# Side-chain changes in a minibinder against rhodanese

The target was rhodanese from Sphingobacteriales.

Target sequence: MERNSEPITFVIIDVRERIEFQTFNIGGQNIPLGILLKDPEELEDLKNKEVIVICQHGLRSETARRFLLMKGFKNVRNLHGGILALRKLNY

Starting binder sequence: SEKEDYARDFERTLRILGDVVMEMLEKKKGKKLTKEEREMLEFWREQSKDMFKRFEEYMRENQ

Here is the predicted structure of the unmutated complex.
Amino acid sequence: MERNSEPITFVIIDVRERIEFQTFNIGGQNIPLGILLKDPEELEDLKNKEVIVICQHGLRSETARRFLLMKGFKNVRNLHGGILALRKLNY
Amino acid sequence: SEKEDYARDFERTLRILGDVVMEMLEKKKGKKLTKEEREMLEFWREQSKDMFKRFEEYMRENQ
Repeated sequence: MERNSEPITFVIIDVRERIEFQTFNIGGQNIPLGILLKDPEELEDLKNKEVIVICQHGLRSETARRFLLMKGFKNVRNLHGGILALRKLNY
Repeated sequence: SEKEDYARDFERTLRILGDVVMEMLEKKKGKKLTKEEREMLEFWREQSKDMFKRFEEYMRENQ
């Protein structure tokens, strides 16, 4: 196996509640929306990285996307349709 | 149902936004808002409007 290390250029943030994340997730960091809205300084290191926010249907994560952009994050994207849309593709 | 799950997620999102704003206002106790606090209120207002718009669109498209 090659040791060619590709840089990880994006971060996934799942803004669902912890119980939702523990039941099923696609990886990334779990930061519930309410916590993210109250304490965005914990994410300061991500301001210049590509961030993909996700949730179940895309509503919470679109709120998170707009909030992070307002706080100066450079590149934030929302997963359209959320995790639900991804699960439908796998069935 | 998928519609009921979406409606619950909509209600949850509004509640989270409202709780953040209400907590902020309670701490101010009528004092003058900072620029950052004014930005949060405007964010809340604009996001709430957009969320209702998207909720109506979702329900129409998924009848």

Every structure and ranking described here was predicted by computation, and none was confirmed by experiment.

## D5A

The D5A mutant ranked far lower than the starting design, which remained the incumbent. In helix 1 of the binder, Asp5 had only grazed target His57, yet with alanine there the binder could not be placed reliably on the target. So marginal a contact did not explain so large a fall.

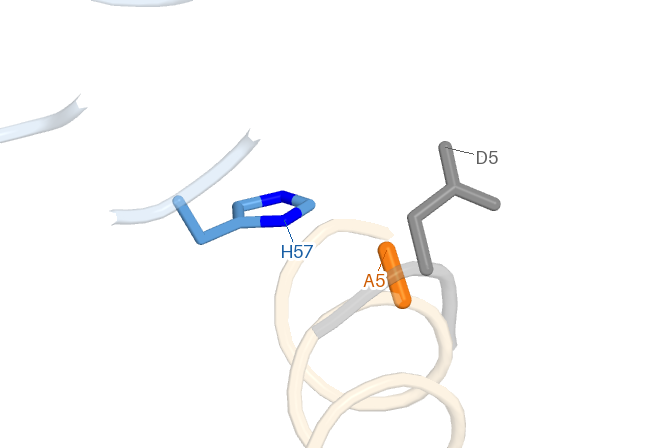
The D5A change near target His57, with the old side chain in gray, the new one in orange and the target residue in blue. Dashes in these pictures mark polar contacts in a single prediction; a bond that most other predictions lack is treated as absent in the text.

## R54S

The helix 2 change R54S lowered the rank and was dropped. Binder Arg54 had rested against target Glu62 and formed a salt bridge with it, despite lying near the like charge of target Arg66. The short serine made no lasting contact. The pairing with Glu62 was probably worth more than any relief from repulsion.

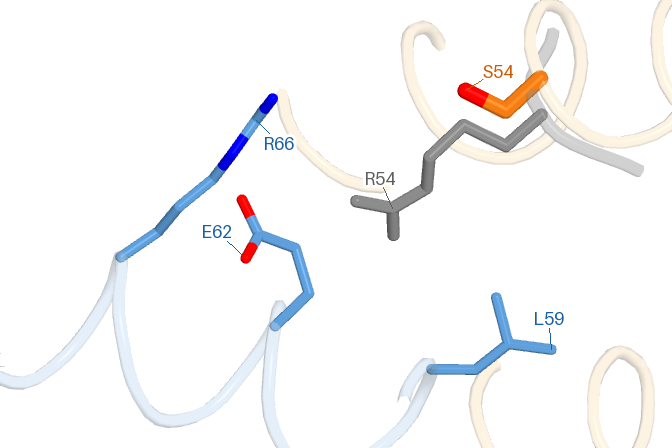
The R54S change beside target Leu59, Glu62 and Arg66.

## Q47M and M51L

Together, Q47M and M51L ranked far higher, and this mutant became the incumbent. In helix 2, binder Gln47 had hydrogen-bonded to target Thr63 and Arg66; methionine gave up those bonds and packed against both residues. Binder Met51 had hardly reached target Thr63, whereas Leu51 settled against target Leu59, as binder Arg54 now did too.

Threonine has a methyl group and arginine a hydrocarbon stem, so this seemingly polar patch may have suited nonpolar partners. This comparison alone could not divide the credit between the changes.

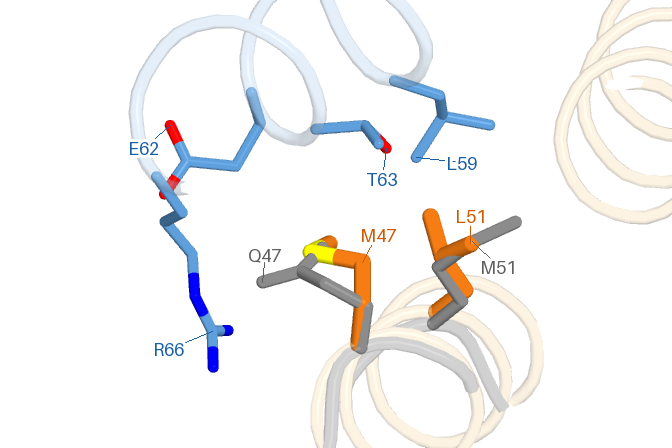
The Q47M and M51L changes with target Leu59, Glu62, Thr63 and Arg66.

## E2D, Y6L, D9Y and E23D

The mutant combining E2D, Y6L, D9Y and E23D ranked far lower and was discarded. Along helix 1, binder Glu2, Asp9 and Glu23 had formed salt bridges with target Lys88, Arg60 and Lys38, respectively, while binder Tyr6 lay against target His57 and Leu59. No dependable arrangement of the new complex emerged. Shortening two acids, removing another and losing the ring at position 6 could each have contributed.

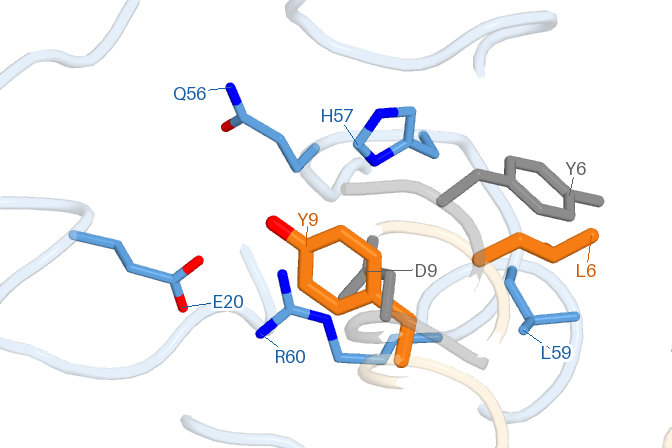
The D9Y and Y6L changes among target Glu20, Gln56, His57, Leu59 and Arg60.

## E2Q, Y6F, R12E and E39L

With E2Q, Y6F, R12E and E39L, the rank was essentially unchanged, and the incumbent stayed. Binder Gln2 lost the salt bridge to target Lys88, while Phe6 preserved the packing against target His57 and Leu59, suggesting that the tyrosine hydroxyl was dispensable.

Binder Arg12 had paired with target Glu20 while sitting near target Arg60. Glu12 instead paired with Arg60 and sat near target Glu17 and Glu20, so either charge met both attraction and repulsion. Binder position 39 only brushed target Met70, before and after.

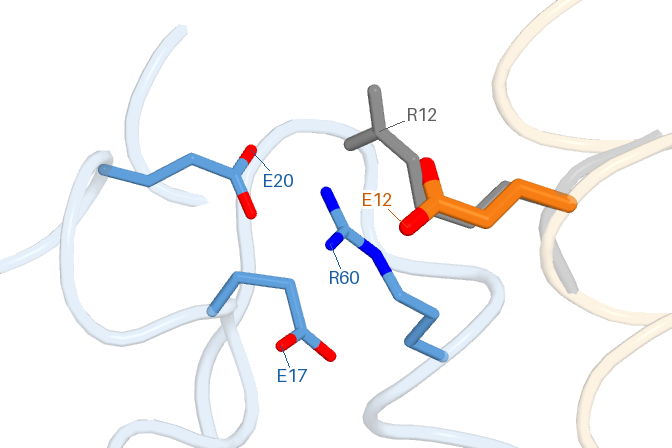
The R12E change with target Glu17, Glu20 and Arg60.

## M47Q

The reversion M47Q ranked far lower, so methionine was retained. Binder Gln47 recovered its hydrogen bonds to target Thr63 and Arg66 but no longer packed against Arg66. Because binder Leu51 was still present, this mutant isolated the value of Met47. A buried polar group must give up its bonds to water, which may be why hydrogen bonding here repaid less than nonpolar packing.

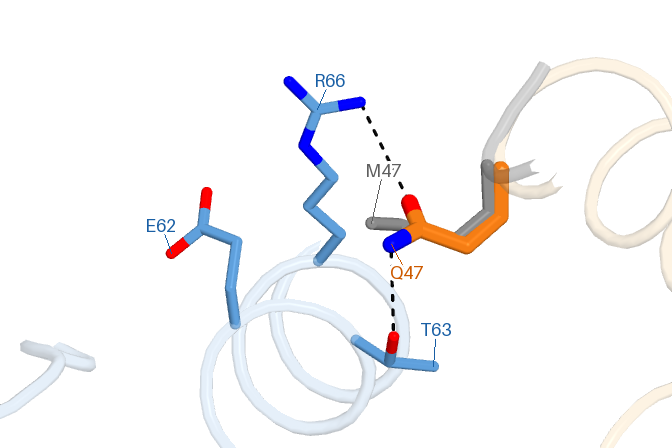
The M47Q change facing target Glu62, Thr63 and Arg66.

## F43L

F43L sent the rank far lower and was not kept. From helix 2, the ring of binder Phe43 had spanned target Thr63, Arg66, Phe67 and Met70. Leucine reached only Phe67 and Met70. Since both side chains are hydrophobic, the loss pointed to size and shape: the broad ring apparently covered a stretch of target helix that the smaller, branched group could not.

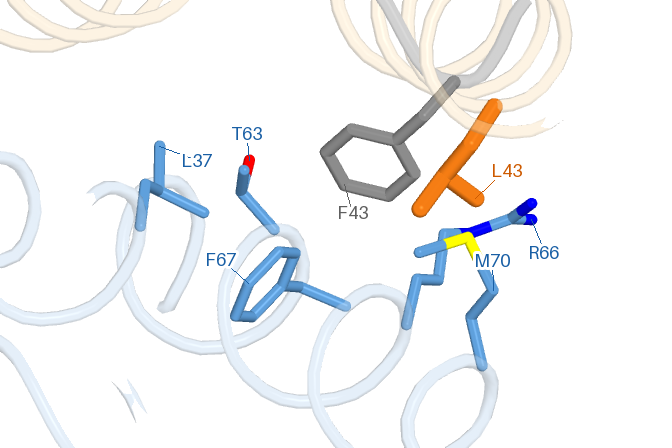
The F43L change among target Leu37, Thr63, Arg66, Phe67 and Met70.

## D9N

The D9N mutant ranked far lower, leaving the incumbent in place. In helix 1, binder Asp9 had combined a hydrogen bond to target His57 with a salt bridge to target Arg60. Asparagine still leaned on His57 but lost that hydrogen bond, and it offered Arg60 only a hydrogen bond from a neutral group. As the two side chains are nearly equal in size, the charged carboxylate was the likely source of the advantage.

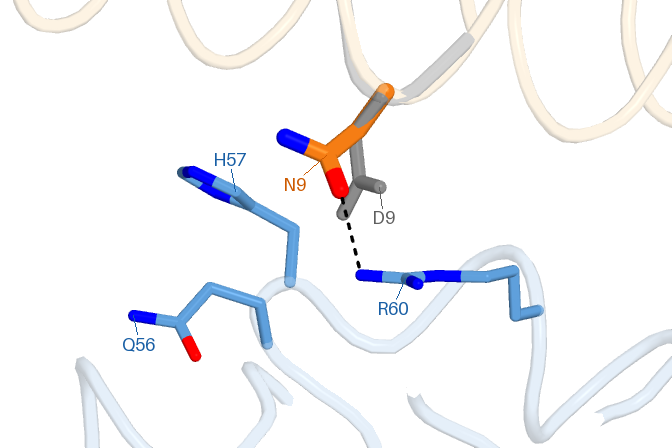
The D9N change beside target Gln56, His57 and Arg60.

## F10S

A lower rank followed F10S in helix 1, and the change was set aside. Binder position 10 made only glancing contact with target Leu59 as either residue, so the interface offered no clear explanation. The phenylalanine may have helped support the binder's own fold.

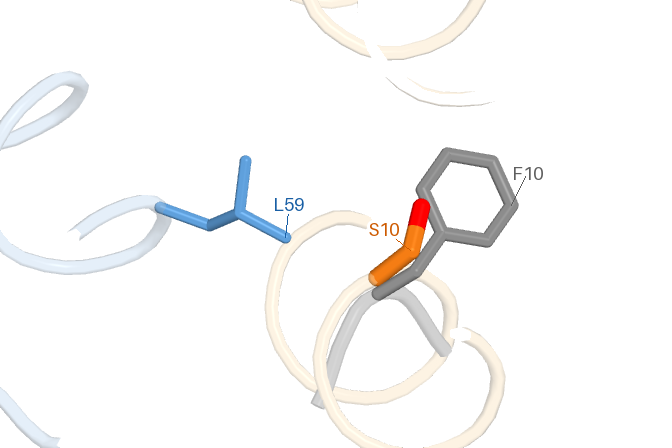
The F10S change near target Leu59.

## E2L, E26D, D50E and F55Y

The combination of E2L, E26D, D50E and F55Y ranked far lower and was rejected. Binder Leu2 could not keep the salt bridge to target Lys88, and the unchanged binder Asp9 lost its hydrogen bond to target His57. Binder Glu50 paired with target Arg66 as aspartate had, while positions 26 and 55 stayed out of regular contact. The disturbance along helix 1 was a plausible cause, but no single change could be blamed.

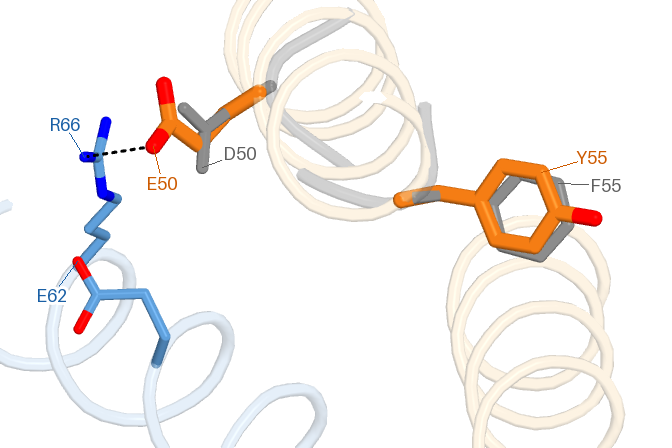
The D50E and F55Y changes, shown with target Glu62 and Arg66.

## D9E, F43A, M47R and D50G

Carrying D9E, F43A, M47R and D50G, this mutant ranked far lower, and the incumbent stood. Its position on the target was too uncertain for contacts to be assigned. The changes lengthened the acid serving target His57 and Arg60, removed the binder's Phe43 ring, put a positive charge where Met47 had met target Arg66, and deleted that arginine's salt-bridge partner. Glycine also tends to destabilize helices, so several penalties may have accumulated.

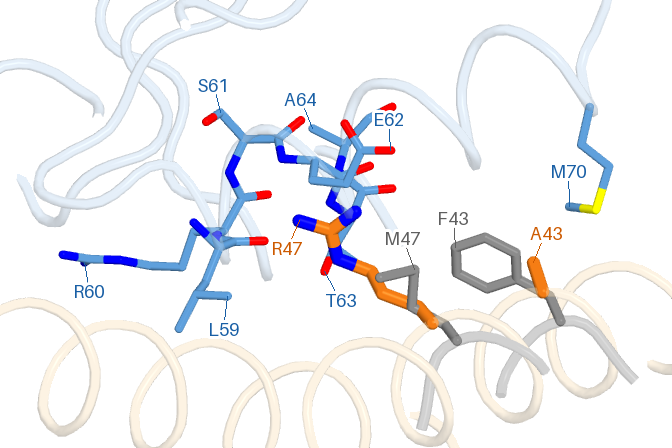
The F43A and M47R changes laid onto the incumbent's pose, with target residues including Leu59, Glu62, Thr63 and Met70.

## D5A, E26D, T34S and K49P

The D5A, E26D, T34S and K49P mutant ranked about level with the incumbent and was not adopted. Binder position 5 still only skimmed target His57, and positions 26, 34 (in the loop) and 49 had no persistent target partner. Binder Leu51 lost its packing against target Leu59, perhaps because proline distorted helix 2.

D5A had been very costly in the starting design. Its effect evidently depended on the surrounding sequence, and the Met47-containing interface may have been more forgiving.

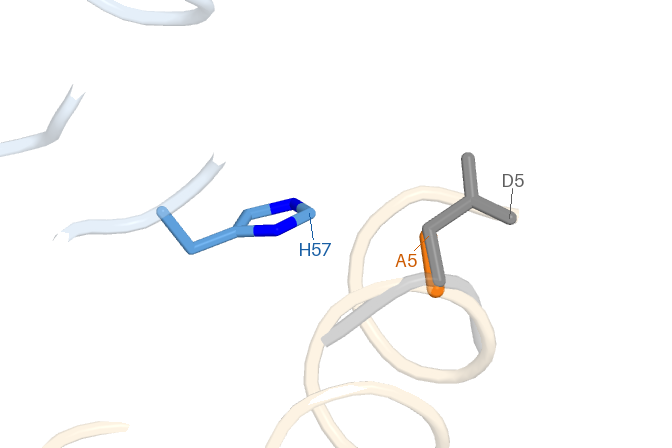
The D5A change alongside target His57.

## N62H

N62H ranked higher and was carried forward in a new incumbent. Binder position 62 lay near the end of helix 2, where neither asparagine nor histidine consistently touched the target. Elsewhere, binder Met47 gained packing against target Glu62. A small shift in the modelled helix was possible, but no direct contact of His62 accounted for the gain.

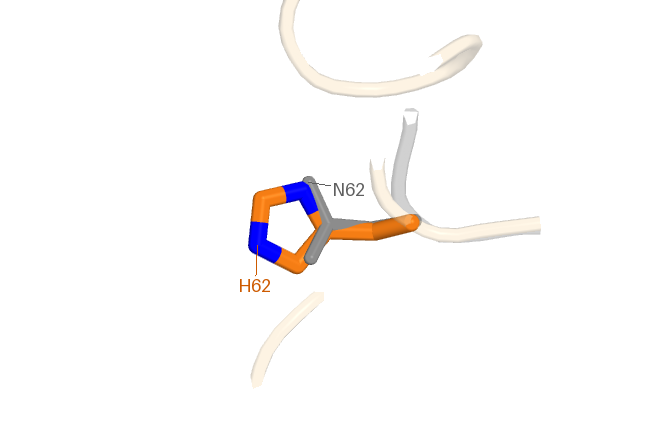
The N62H change, with no target residue close enough to be drawn.

## D50E

On its own, D50E left the rank about where it was, so the incumbent kept aspartate. Either acid at this helix 2 position formed a salt bridge with target Arg66. The longer glutamate also packed against that arginine and avoided a close approach to the negative charge of target Glu62, without evident benefit. The result suggested that D50E alone had not caused the earlier fall of the mutant containing E2L.

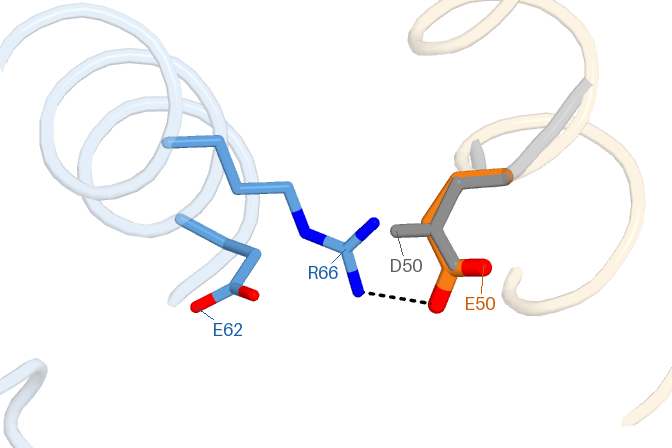
The D50E change beside target Glu62 and Arg66.

## M22K, E39M, D50E and Y58F

The set M22K, E39M, D50E and Y58F ranked higher, and all four changes entered the incumbent. Binder Met39 packed against target Met70, which Glu39 had scarcely reached, and binder Glu50 again lay along target Arg66 with the salt bridge intact. Binder positions 22 and 58 made no sustained target contact in either form.

The meeting of two methionines was chemically reasonable, but its contribution was not isolated. D50E had been neutral alone, and the other changes could have acted through the binder's fold.

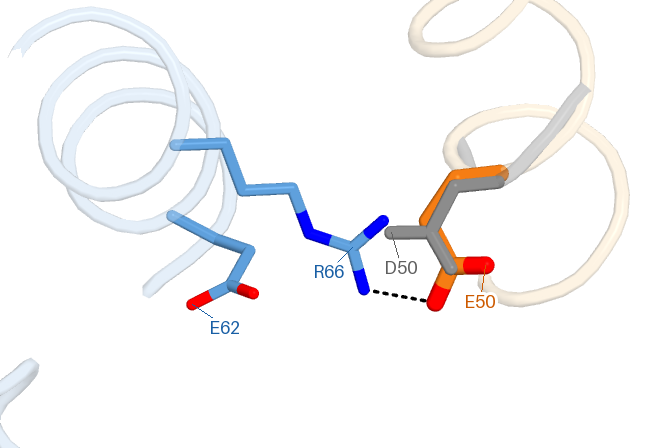
The D50E change with target Glu62 and Arg66.

## R8A and W44Y

R8A with W44Y made no appreciable difference to the rank, and neither was kept. Binder position 8 in helix 1 and position 44 in helix 2 had no stable contact with the target before or after. Their tolerance was consistent with helical geometry, in which immediate neighbors of interface residues such as binder Asp9 and Phe43 point in other directions.

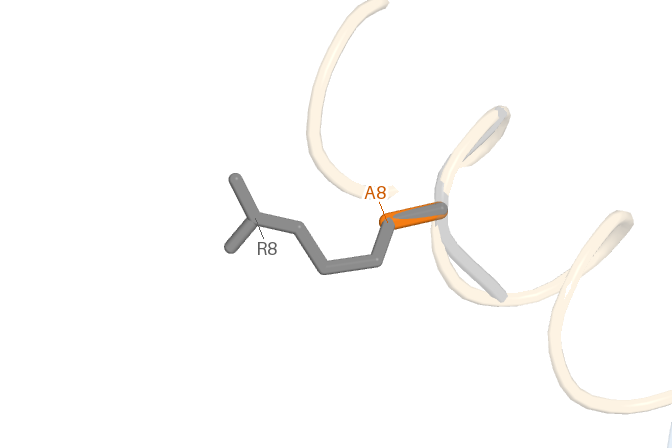
The R8A change, with no target residue near enough to appear.

## M39E, L41V, W44Y and E56D

The mutant bearing M39E, L41V, W44Y and E56D ranked on a par with the incumbent and did not replace it. Returning binder position 39 to glutamate reduced the packing against target Met70 to a faint touch, while the other three helix 2 positions remained without regular target partners. Unless those changes compensated, the Met39 contact was worth little, which cautioned against crediting it with the earlier gain.

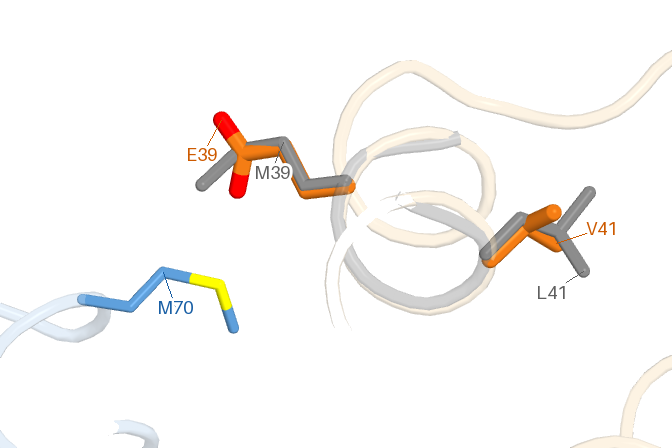
The M39E and L41V changes, shown with target Met70.

## D9E and F43I

Pairing D9E with F43I drove the rank far lower, and both were discarded. Binder Glu9 kept the salt bridge to target Arg60 and packed against target His57, Leu59 and Arg60, but lost the hydrogen bond to His57. Binder Ile43, like leucine before it, reached target Phe67 and Met70 while missing Thr63 and Arg66.

Binder Tyr6, Val20 and Met39 also lost their packing against target His57, Lys38 and Met70, respectively. Both changes echoed earlier losses at these positions, although their shares could not be separated.

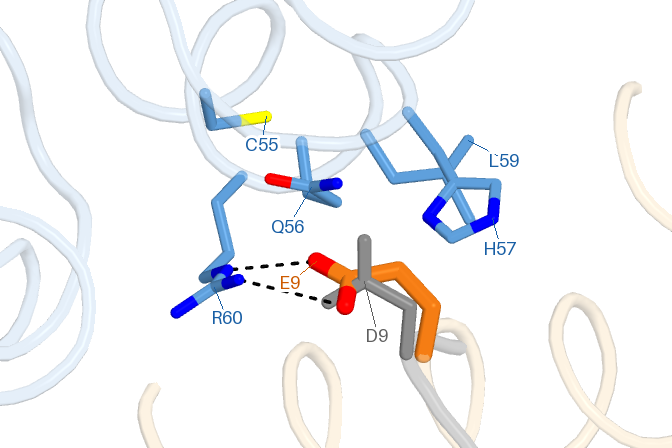
The D9E change among target Cys55, Gln56, His57, Leu59 and Arg60.

## M47Q and E50D

The double reversion M47Q and E50D ranked far lower, and the incumbent held. Binder Met47 had packed against target Glu62, Thr63 and Arg66, whereas glutamine retained only Arg66. Binder Asp50 preserved both the packing and the salt bridge with that arginine. Since M47Q alone had been very costly and the two acids had ranked alike, the loss of methionine was the probable cause.

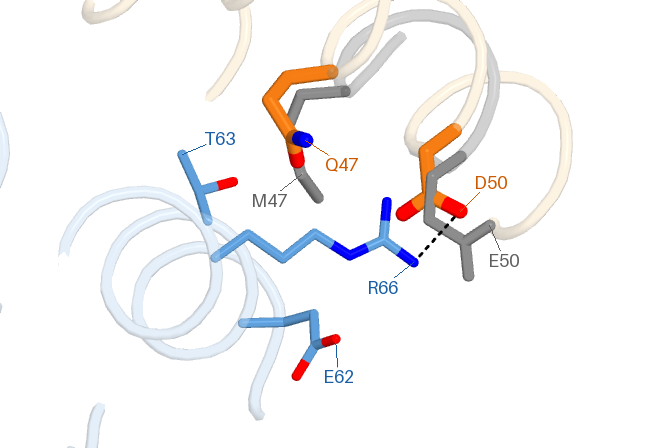
The M47Q and E50D changes facing target Glu62, Thr63 and Arg66.

## The final design and what the target favored

The best design was the incumbent carrying M22K, E39M, Q47M, D50E, M51L, Y58F and N62H. It ranked far higher than the starting design, and its interface was predicted with confidence.

Final binder sequence: SEKEDYARDFERTLRILGDVVKEMLEKKKGKKLTKEERMMLEFWREMSKELFKRFEEFMREHQ

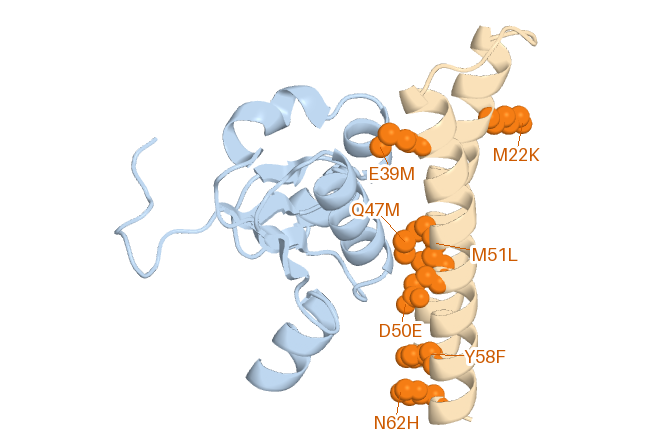
The whole final complex, with the target in pale blue, the binder in pale orange and side chains that differ from the start as orange spheres.

On binder helix 2, the predictions favored broad nonpolar coverage of the target helix from Glu62 to Met70. This meant phenylalanine at binder position 43 and methionine at 47, with arginine at 54 pairing with target Glu62. Either acid at binder position 50 suited target Arg66. Binder Leu51 and Met39 added packing, but neither was shown to be necessary.

On helix 1, they favored aspartate at position 9, where it engaged both target His57 and Arg60, and phenylalanine over serine at 10. Either tyrosine or phenylalanine appeared acceptable at 6, as did either charge at 12. Binder Ile16, Val20 and, from helix 2, Met40 covered target Leu33, Leu37 and Phe67, although these binder positions were never varied.

The predictions argued against replacing the binder's ring at 43 with a smaller aliphatic group, placing glutamine at 47, neutralizing position 9 or shortening Arg54 to serine. Overall, they favored a nonpolar center over target Thr63, Phe67 and the stem of Arg66, bordered by charges complementary to target Arg60, Glu62 and Arg66.